Student: The target is a penicillinase repressor from Lachnospiraceae bacterium MD335: MKDKYQLSIREQSVMDLLWDEGEALTSVDILERLGDIMQNATYVHRTINSLLDAGFIQGCGSVRYNTQYARKFAPCMTREEYAAKYLLRHGIQSDSLGKVAIALFKEARGDNHNYADEIIAQLQDMIDVLKIQNETQE

The starting minibinder is: MNSKESKGDKIWKYIFKEFGESDSPEAKKAWEIFDKIIDEVITGDDDIYSEEDEKKIDKYFEEVKKLKQ

The predicted pose of the binder on its target:
Amino acid sequence: MKDKYQLSIREQSVMDLLWDEGEALTSVDILERLGDIMQNATYVHRTINSLLDAGFIQGCGSVRYNTQYARKFAPCMTREEYAAKYLLRHGIQSDSLGKVAIALFKEARGDNHNYADEIIAQLQDMIDVLKIQNETQE
Amino acid sequence: MNSKESKGDKIWKYIFKEFGESDSPEAKKAWEIFDKIIDEVITGDDDIYSEEDEKKIDKYFEEVKKLKQ
Repeated sequence: MKDKYQLSIREQSVMDLLWDEGEALTSVDILERLGDIMQNATYVHRTINSLLDAGFIQGCGSVRYNTQYARKFAPCMTREEYAAKYLLRHGIQSDSLGKVAIALFKEARGDNHNYADEIIAQLQDMIDVLKIQNETQE
Repeated sequence: MNSKESKGDKIWKYIFKEFGESDSPEAKKAWEIFDKIIDEVITGDDDIYSEEDEKKIDKYFEEVKKLKQ
């Protein structure tokens, strides 16, 4: 099955690296960081082209590398935006959003009470947005 | 770490060294030729090439080198 949002291992590794890094990276950076998975520069090049063509990453500036400029790449969406698109394409209905949020909260909540406060604030913000949207759709 | 360098990686390094990843027409063309090589000849994980495949790679590489002239 070749769903756009079902990434290969190499594609997922690049996306995870870019999402975790928080700054744009070059092909050389990606090869250095993911060498065991990528094997060589050719596979990095293929993986980047695939992600560019699918719209998951974009060029984001450049940096001087020796005598040349290297492109830097950044994600076009957050990890959460990608996950949402994946879930909706793979059978999670939009009316299940509350259930998905609760399930994620329960799975992520280990022994640290600080997570609960942060999650409560985020959920309250979402509730406030949904209330405004529901009122304006009438 | 594999110390042996594939033909694909040698060509990649040449293009990056001579053209970089600039927006120049020459750099764009060089990378387009590289994309043809990896789509048409270097299609799998195996670094084994037939004599015909190696001739194709060499021909494409000469096209890249001409962009510097």

Where do they meet?

Tutor: Along the target's stretch from N40 to N49, mostly helical, and its strands and loop from Y65 to R71. The binder uses its first two helices and the loop after each. Every structure and binding effect here is a prediction, with nothing measured.

Student: How does changing the binder's I38 to give I38N fare?

Tutor: It ranks far worse. In helix 2, isoleucine rests against target R46; with asparagine, no reliable complex emerges. A small polar group probably covers arginine's hydrocarbon stem poorly.

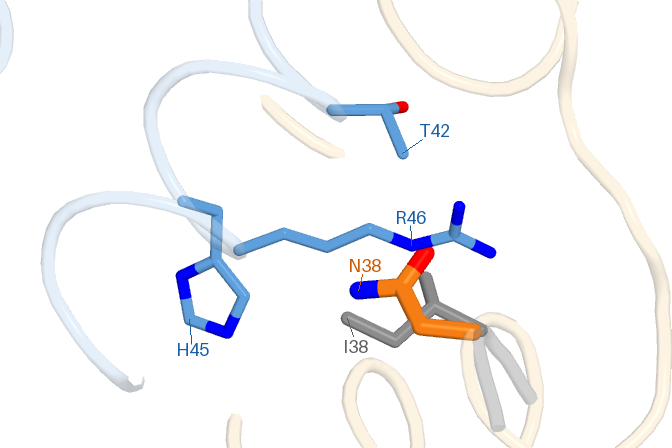
I38N near target T42, H45 and R46, with old side chains gray, new ones orange and target residues blue. These views use one predicted model apiece and draw its polar contacts as dashes; only those that persist from model to model count as bonds in the text.

Student: What about G20A?

Tutor: That ranks far worse. This loop glycine's backbone hydrogen-bonds to target Q68, and alanine leaves the pose uncertain. The loop may need a shape that only glycine adopts easily.

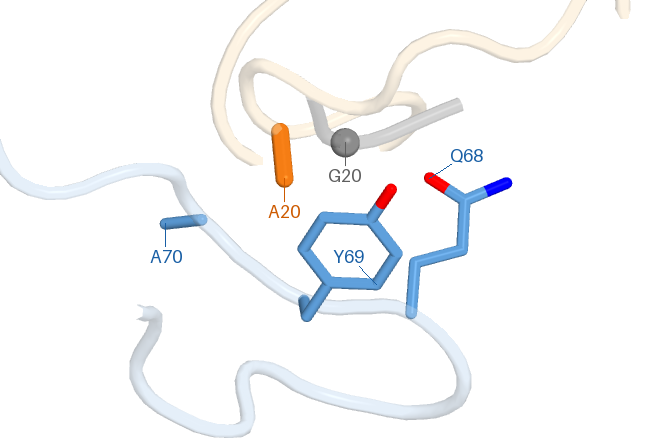
G20A beside target Q68, Y69 and A70.

Student: And M1N, K13F and K17L together?

Tutor: They rank better and become the current lead. In helix 1, F13 meets target A41, where lysine had no steady contact. Binder W12 gains packing with target S27 and V28 and a hydrogen bond to H45. Positions 17 and 20 lose backbone bonds to target Q68, and position 1 stays uninvolved. Extra hydrophobic contact may explain the gain, but no change is isolated.

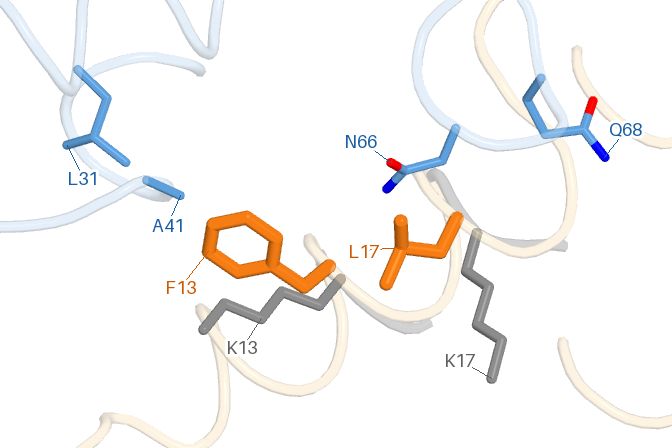
K17L and K13F with target L31, A41, N66 and Q68.

Student: Next, E18Q, F19E and F34L?

Tutor: This candidate ranks far worse, with no dependable pose. In the lead, E18's backbone bonds to target Q68, F19 grazes it, and F34 lies against target H45. Losing that ring could matter, as could the shifted charges.

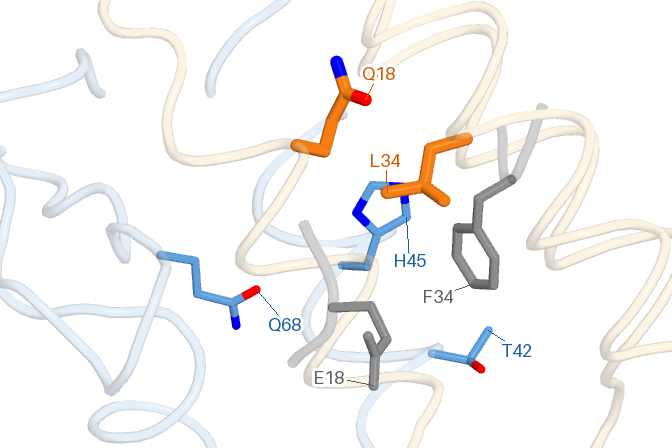
F34L and E18Q near target T42, H45 and Q68.

Student: F19L alone?

Tutor: It ranks better, so it carries forward. Both side chains only brush target Q68 from helix 1. Elsewhere, binder E5 gains a hydrogen bond to target Y43, while I38's backbone loses one to R46. Local contacts don't explain the gain.

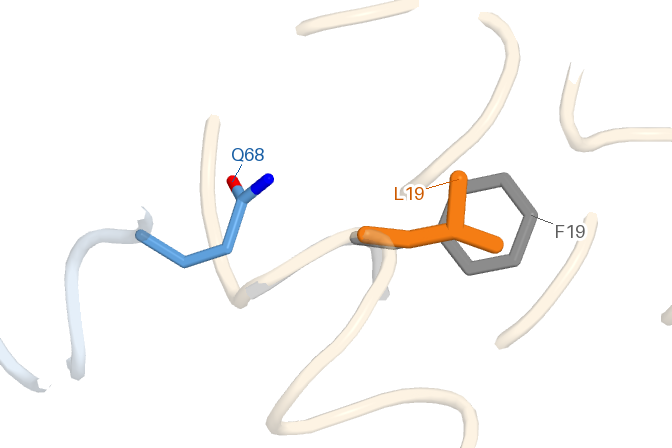
F19L beside target Q68.

Student: What do F34Y, G44Q and D58N do?

Tutor: They rank worse. Tyrosine keeps the packing on target H45 and adds a hydrogen bond to T42. However, the binder loses hydrogen bonds to target Y43 from E5 and position 44's backbone, and D9 loses some contact with target A41 and T42. Position 58, in helix 3, has no steady contact either way.

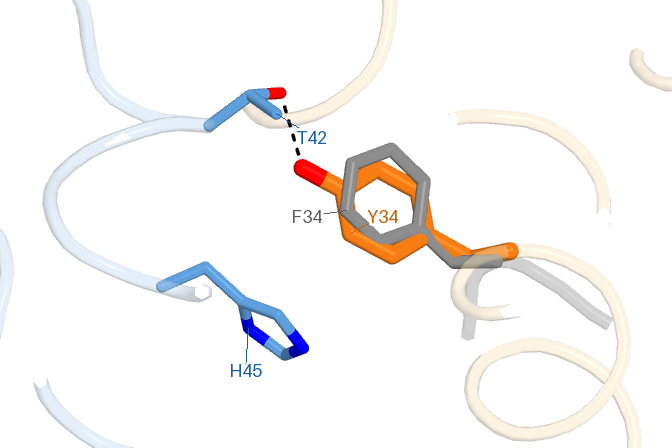
F34Y with target T42 and H45.

Student: Suppose F34Y and G44Q come with I38L?

Tutor: The ranking is about the same, and the lead stays. Y34 again bonds to target T42, and L38 settles against R46, which isoleucine only skims in this lead. Both bonds to target Y43 disappear again, so gains and losses may cancel.

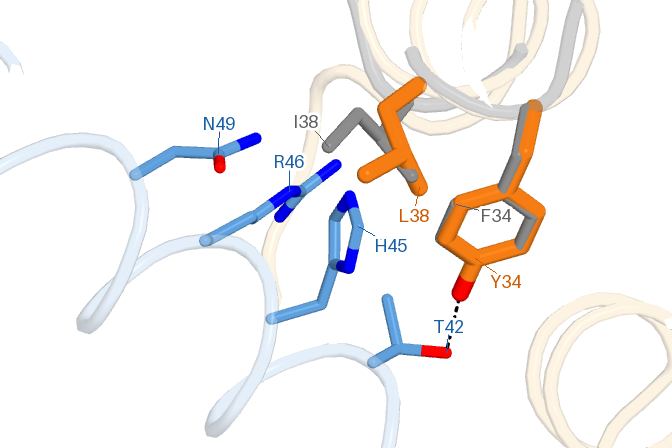
I38L and F34Y among target T42, H45, R46 and N49.

Student: And S6T with F34Y?

Tutor: That pair ranks better and is the new current lead. T6 just reaches target N40. Y34 bonds to target T42 while still covering H45, and binder I38 gains T42 packing and a backbone bond to R46. The same Y43 bonds vanish here too, so their loss alone cannot explain the previous two results. Tyrosine's hydroxyl plausibly helps, though it is never tested alone.

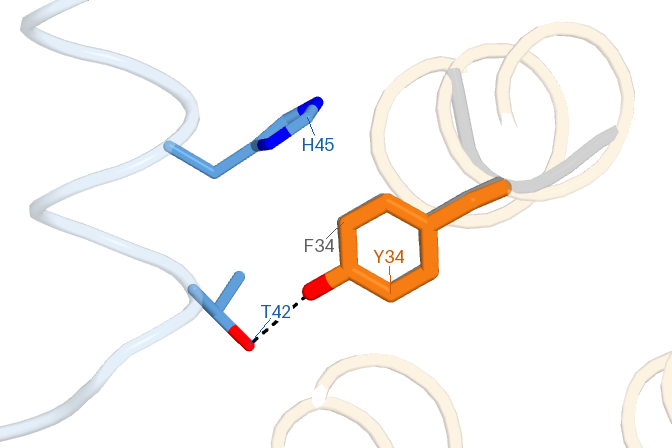
F34Y beside target T42 and H45.

Student: How about L17R, E21R and G44V?

Tutor: Far worse in rank, and the binder's placement becomes unclear. In the lead, L17 lies against target Y65, G44 skims Y43, and loop residue E21 hydrogen-bonds to the backbones of Y69 and R71. Putting arginine beside target R71 could cause repulsion.

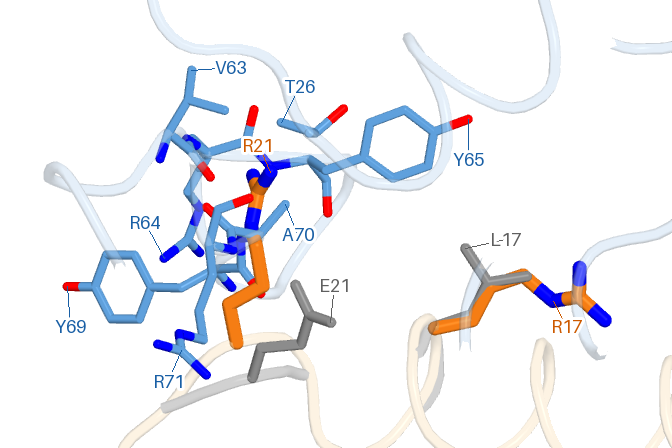
E21R and L17R, overlaid on the earlier pose, near target Y65, Y69, A70 and R71.

Student: E21Y, D35E and I38Q?

Tutor: These rank far worse, without a credible complex. They alter E21's fit along the target strand, D35's hydrogen bonds to target H45 and N49, and I38's packing on T42 and R46. Even glutamate, which keeps aspartate's charge, might overreach its partners, but any of these could be responsible.

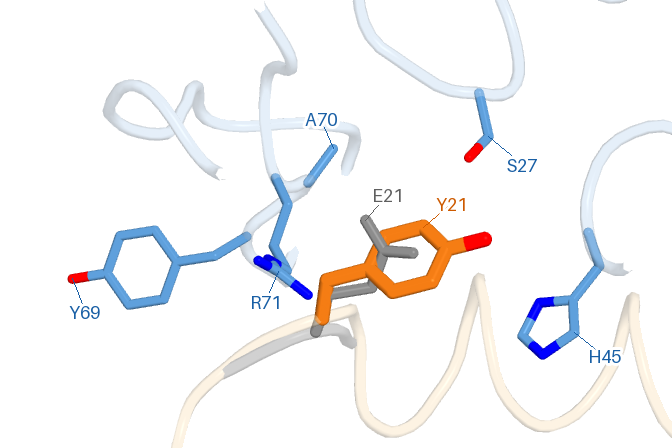
E21Y, overlaid on the earlier pose, with target Y69, A70 and R71.

Student: What happens with L17Y and L19W?

Tutor: The candidate ranks far worse. Y17 gives up leucine's packing on target Y65 and only brushes N66 through Q68, while W19 still grazes Q68. Binder E21 also loses contact with target A70. The larger rings may unsettle the end of helix 1.

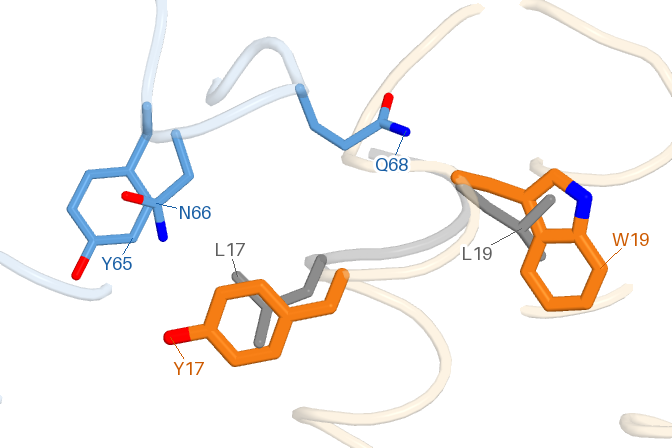
L17Y and L19W near target Y65, N66 and Q68.

Student: And L19W with Y34R and D45W?

Tutor: Those rank far worse, and no trustworthy pose results. They remove the tyrosine that meets target T42 and H45 and the loop aspartate that bonds to target Y43. The bulk of W19 is another suspect.

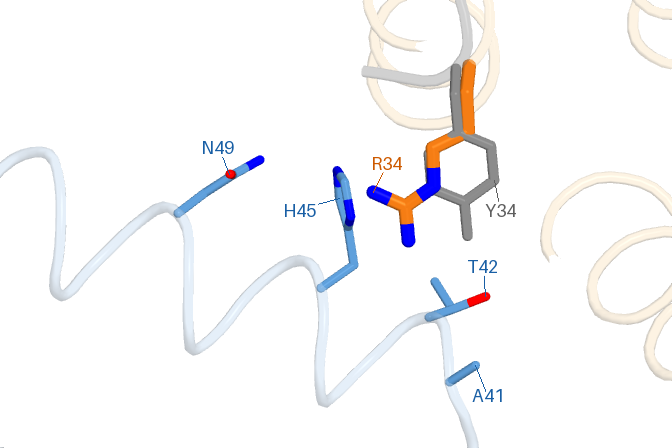
Y34R, overlaid on the earlier pose, among target A41, T42, H45 and N49.

Student: L17N by itself?

Tutor: It ranks about level, so leucine stays. Asparagine makes only glancing contact with target Y65 and Q68. Leucine's packing on Y65 therefore seems dispensable, and its loss is unlikely to explain the L17Y and L19W result.

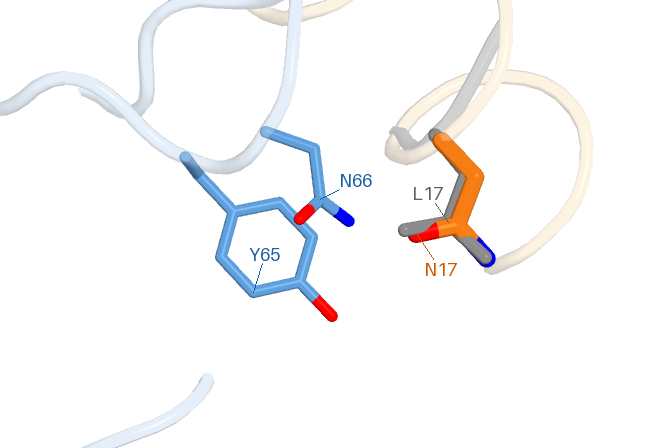
L17N beside target Y65 and N66.

Student: What of E18D and I42F?

Tutor: Together they rank far worse, leaving the docking unresolved. The original residues hydrogen-bond through their backbones, E18 to target Q68 and I42 to target R46. New side chains might shift those backbones, though the contacts don't show how.

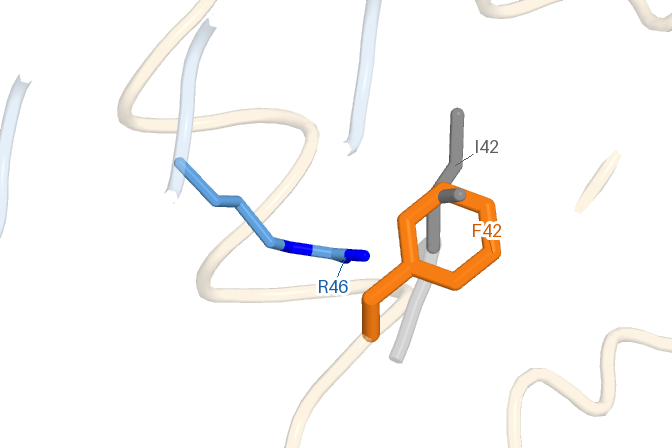
I42F, overlaid on the earlier pose, beside target R46.

Student: G20H?

Tutor: It ranks far worse and yields no convincing complex. Glycine now only skirts target Q68 and Y69, so a lost bond is an unlikely cause. Taken with G20A, this suggests a need for glycine's flexibility or small size.

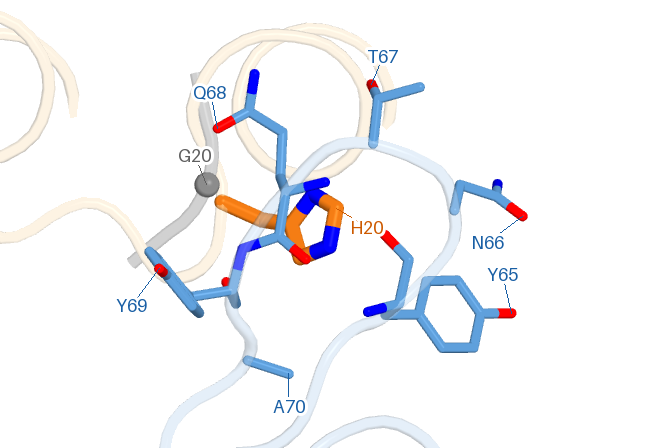
G20H, overlaid on the earlier pose, along target Y65 through A70.

Student: How do D9S, E21M and W31K come out?

Tutor: They rank far worse, with the pose in doubt. In the lead, D9 hydrogen-bonds to the backbone of target A41 and T42 and to T42's side chain, E21 follows the target strand, and W31 rests on H45. Serine is shorter, methionine uncharged and lysine ringless, so each could contribute.

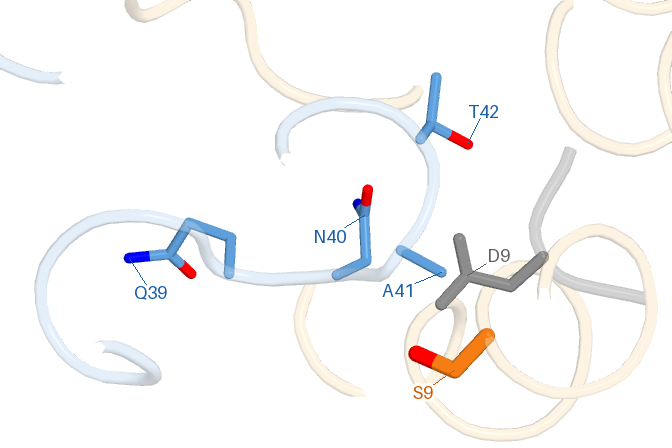
D9S near target Q39, N40, A41 and T42.

Student: And G8Q?

Tutor: That ranks far worse. Glutamine presses against target T42, which glycine scarcely reaches from helix 1, while binder D9 loses its packing on target A41. The added bulk may displace D9, so more contact need not help.

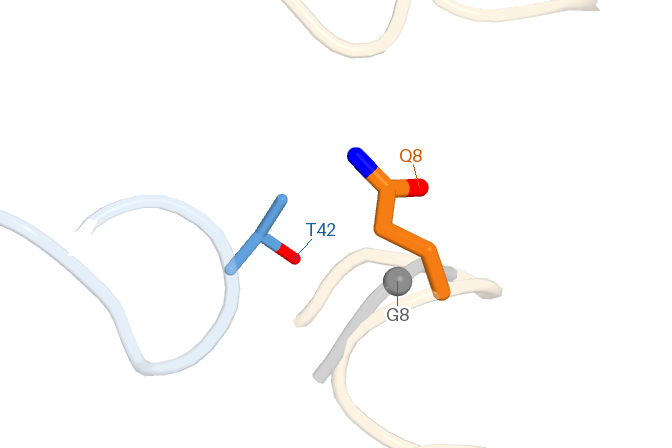
G8Q beside target T42.

Student: Which design is best overall?

Tutor: The one carrying M1N, S6T, K13F, K17L, F19L and F34Y. It ranks far better than the start, with a confidently predicted interface: NNSKETKGDKIWFYIFLELGESDSPEAKKAWEIYDKIIDEVITGDDDIYSEEDEKKIDKYFEEVKKLKQ

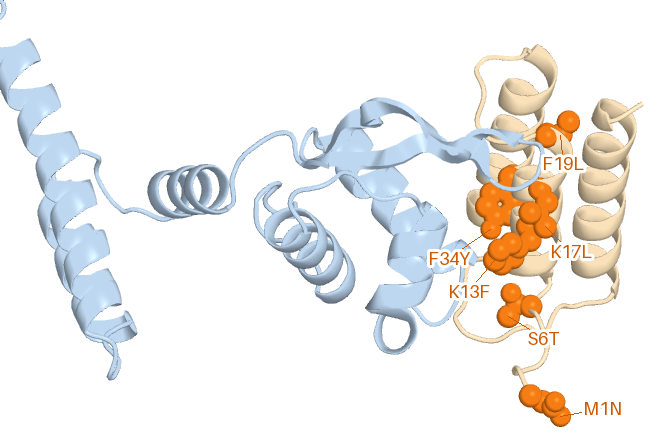
The final complex, with the target pale blue, the binder pale orange and side chains differing from the start as orange spheres.

Student: So what does this target want from a binder?

Tutor: The predictions favor aromatic binder residues: W12, W31 and Y34 around target H45, F13 on A41, and F16 against V28, Y65 and A70. Position 38 suits a branched hydrophobic side chain beside target R46.

The favored polar contacts run from binder D9 to target A41 and T42, Y34 to T42, D35 to H45 and N49, D45 to Y43, and E21 to Y69 and R71. Binder backbones at 18 and 42 also bond to target Q68 and R46. Most of these positions are changed only in groups or not at all, so their individual importance is uncertain.

The predictions also favor glycine at binder positions 8 and 20 and leucine at 19, while 17 tolerates leucine or asparagine. Avoid replacing those glycines or putting a small polar residue at 38, and be wary of large rings at 17 and 19 or of giving up E21.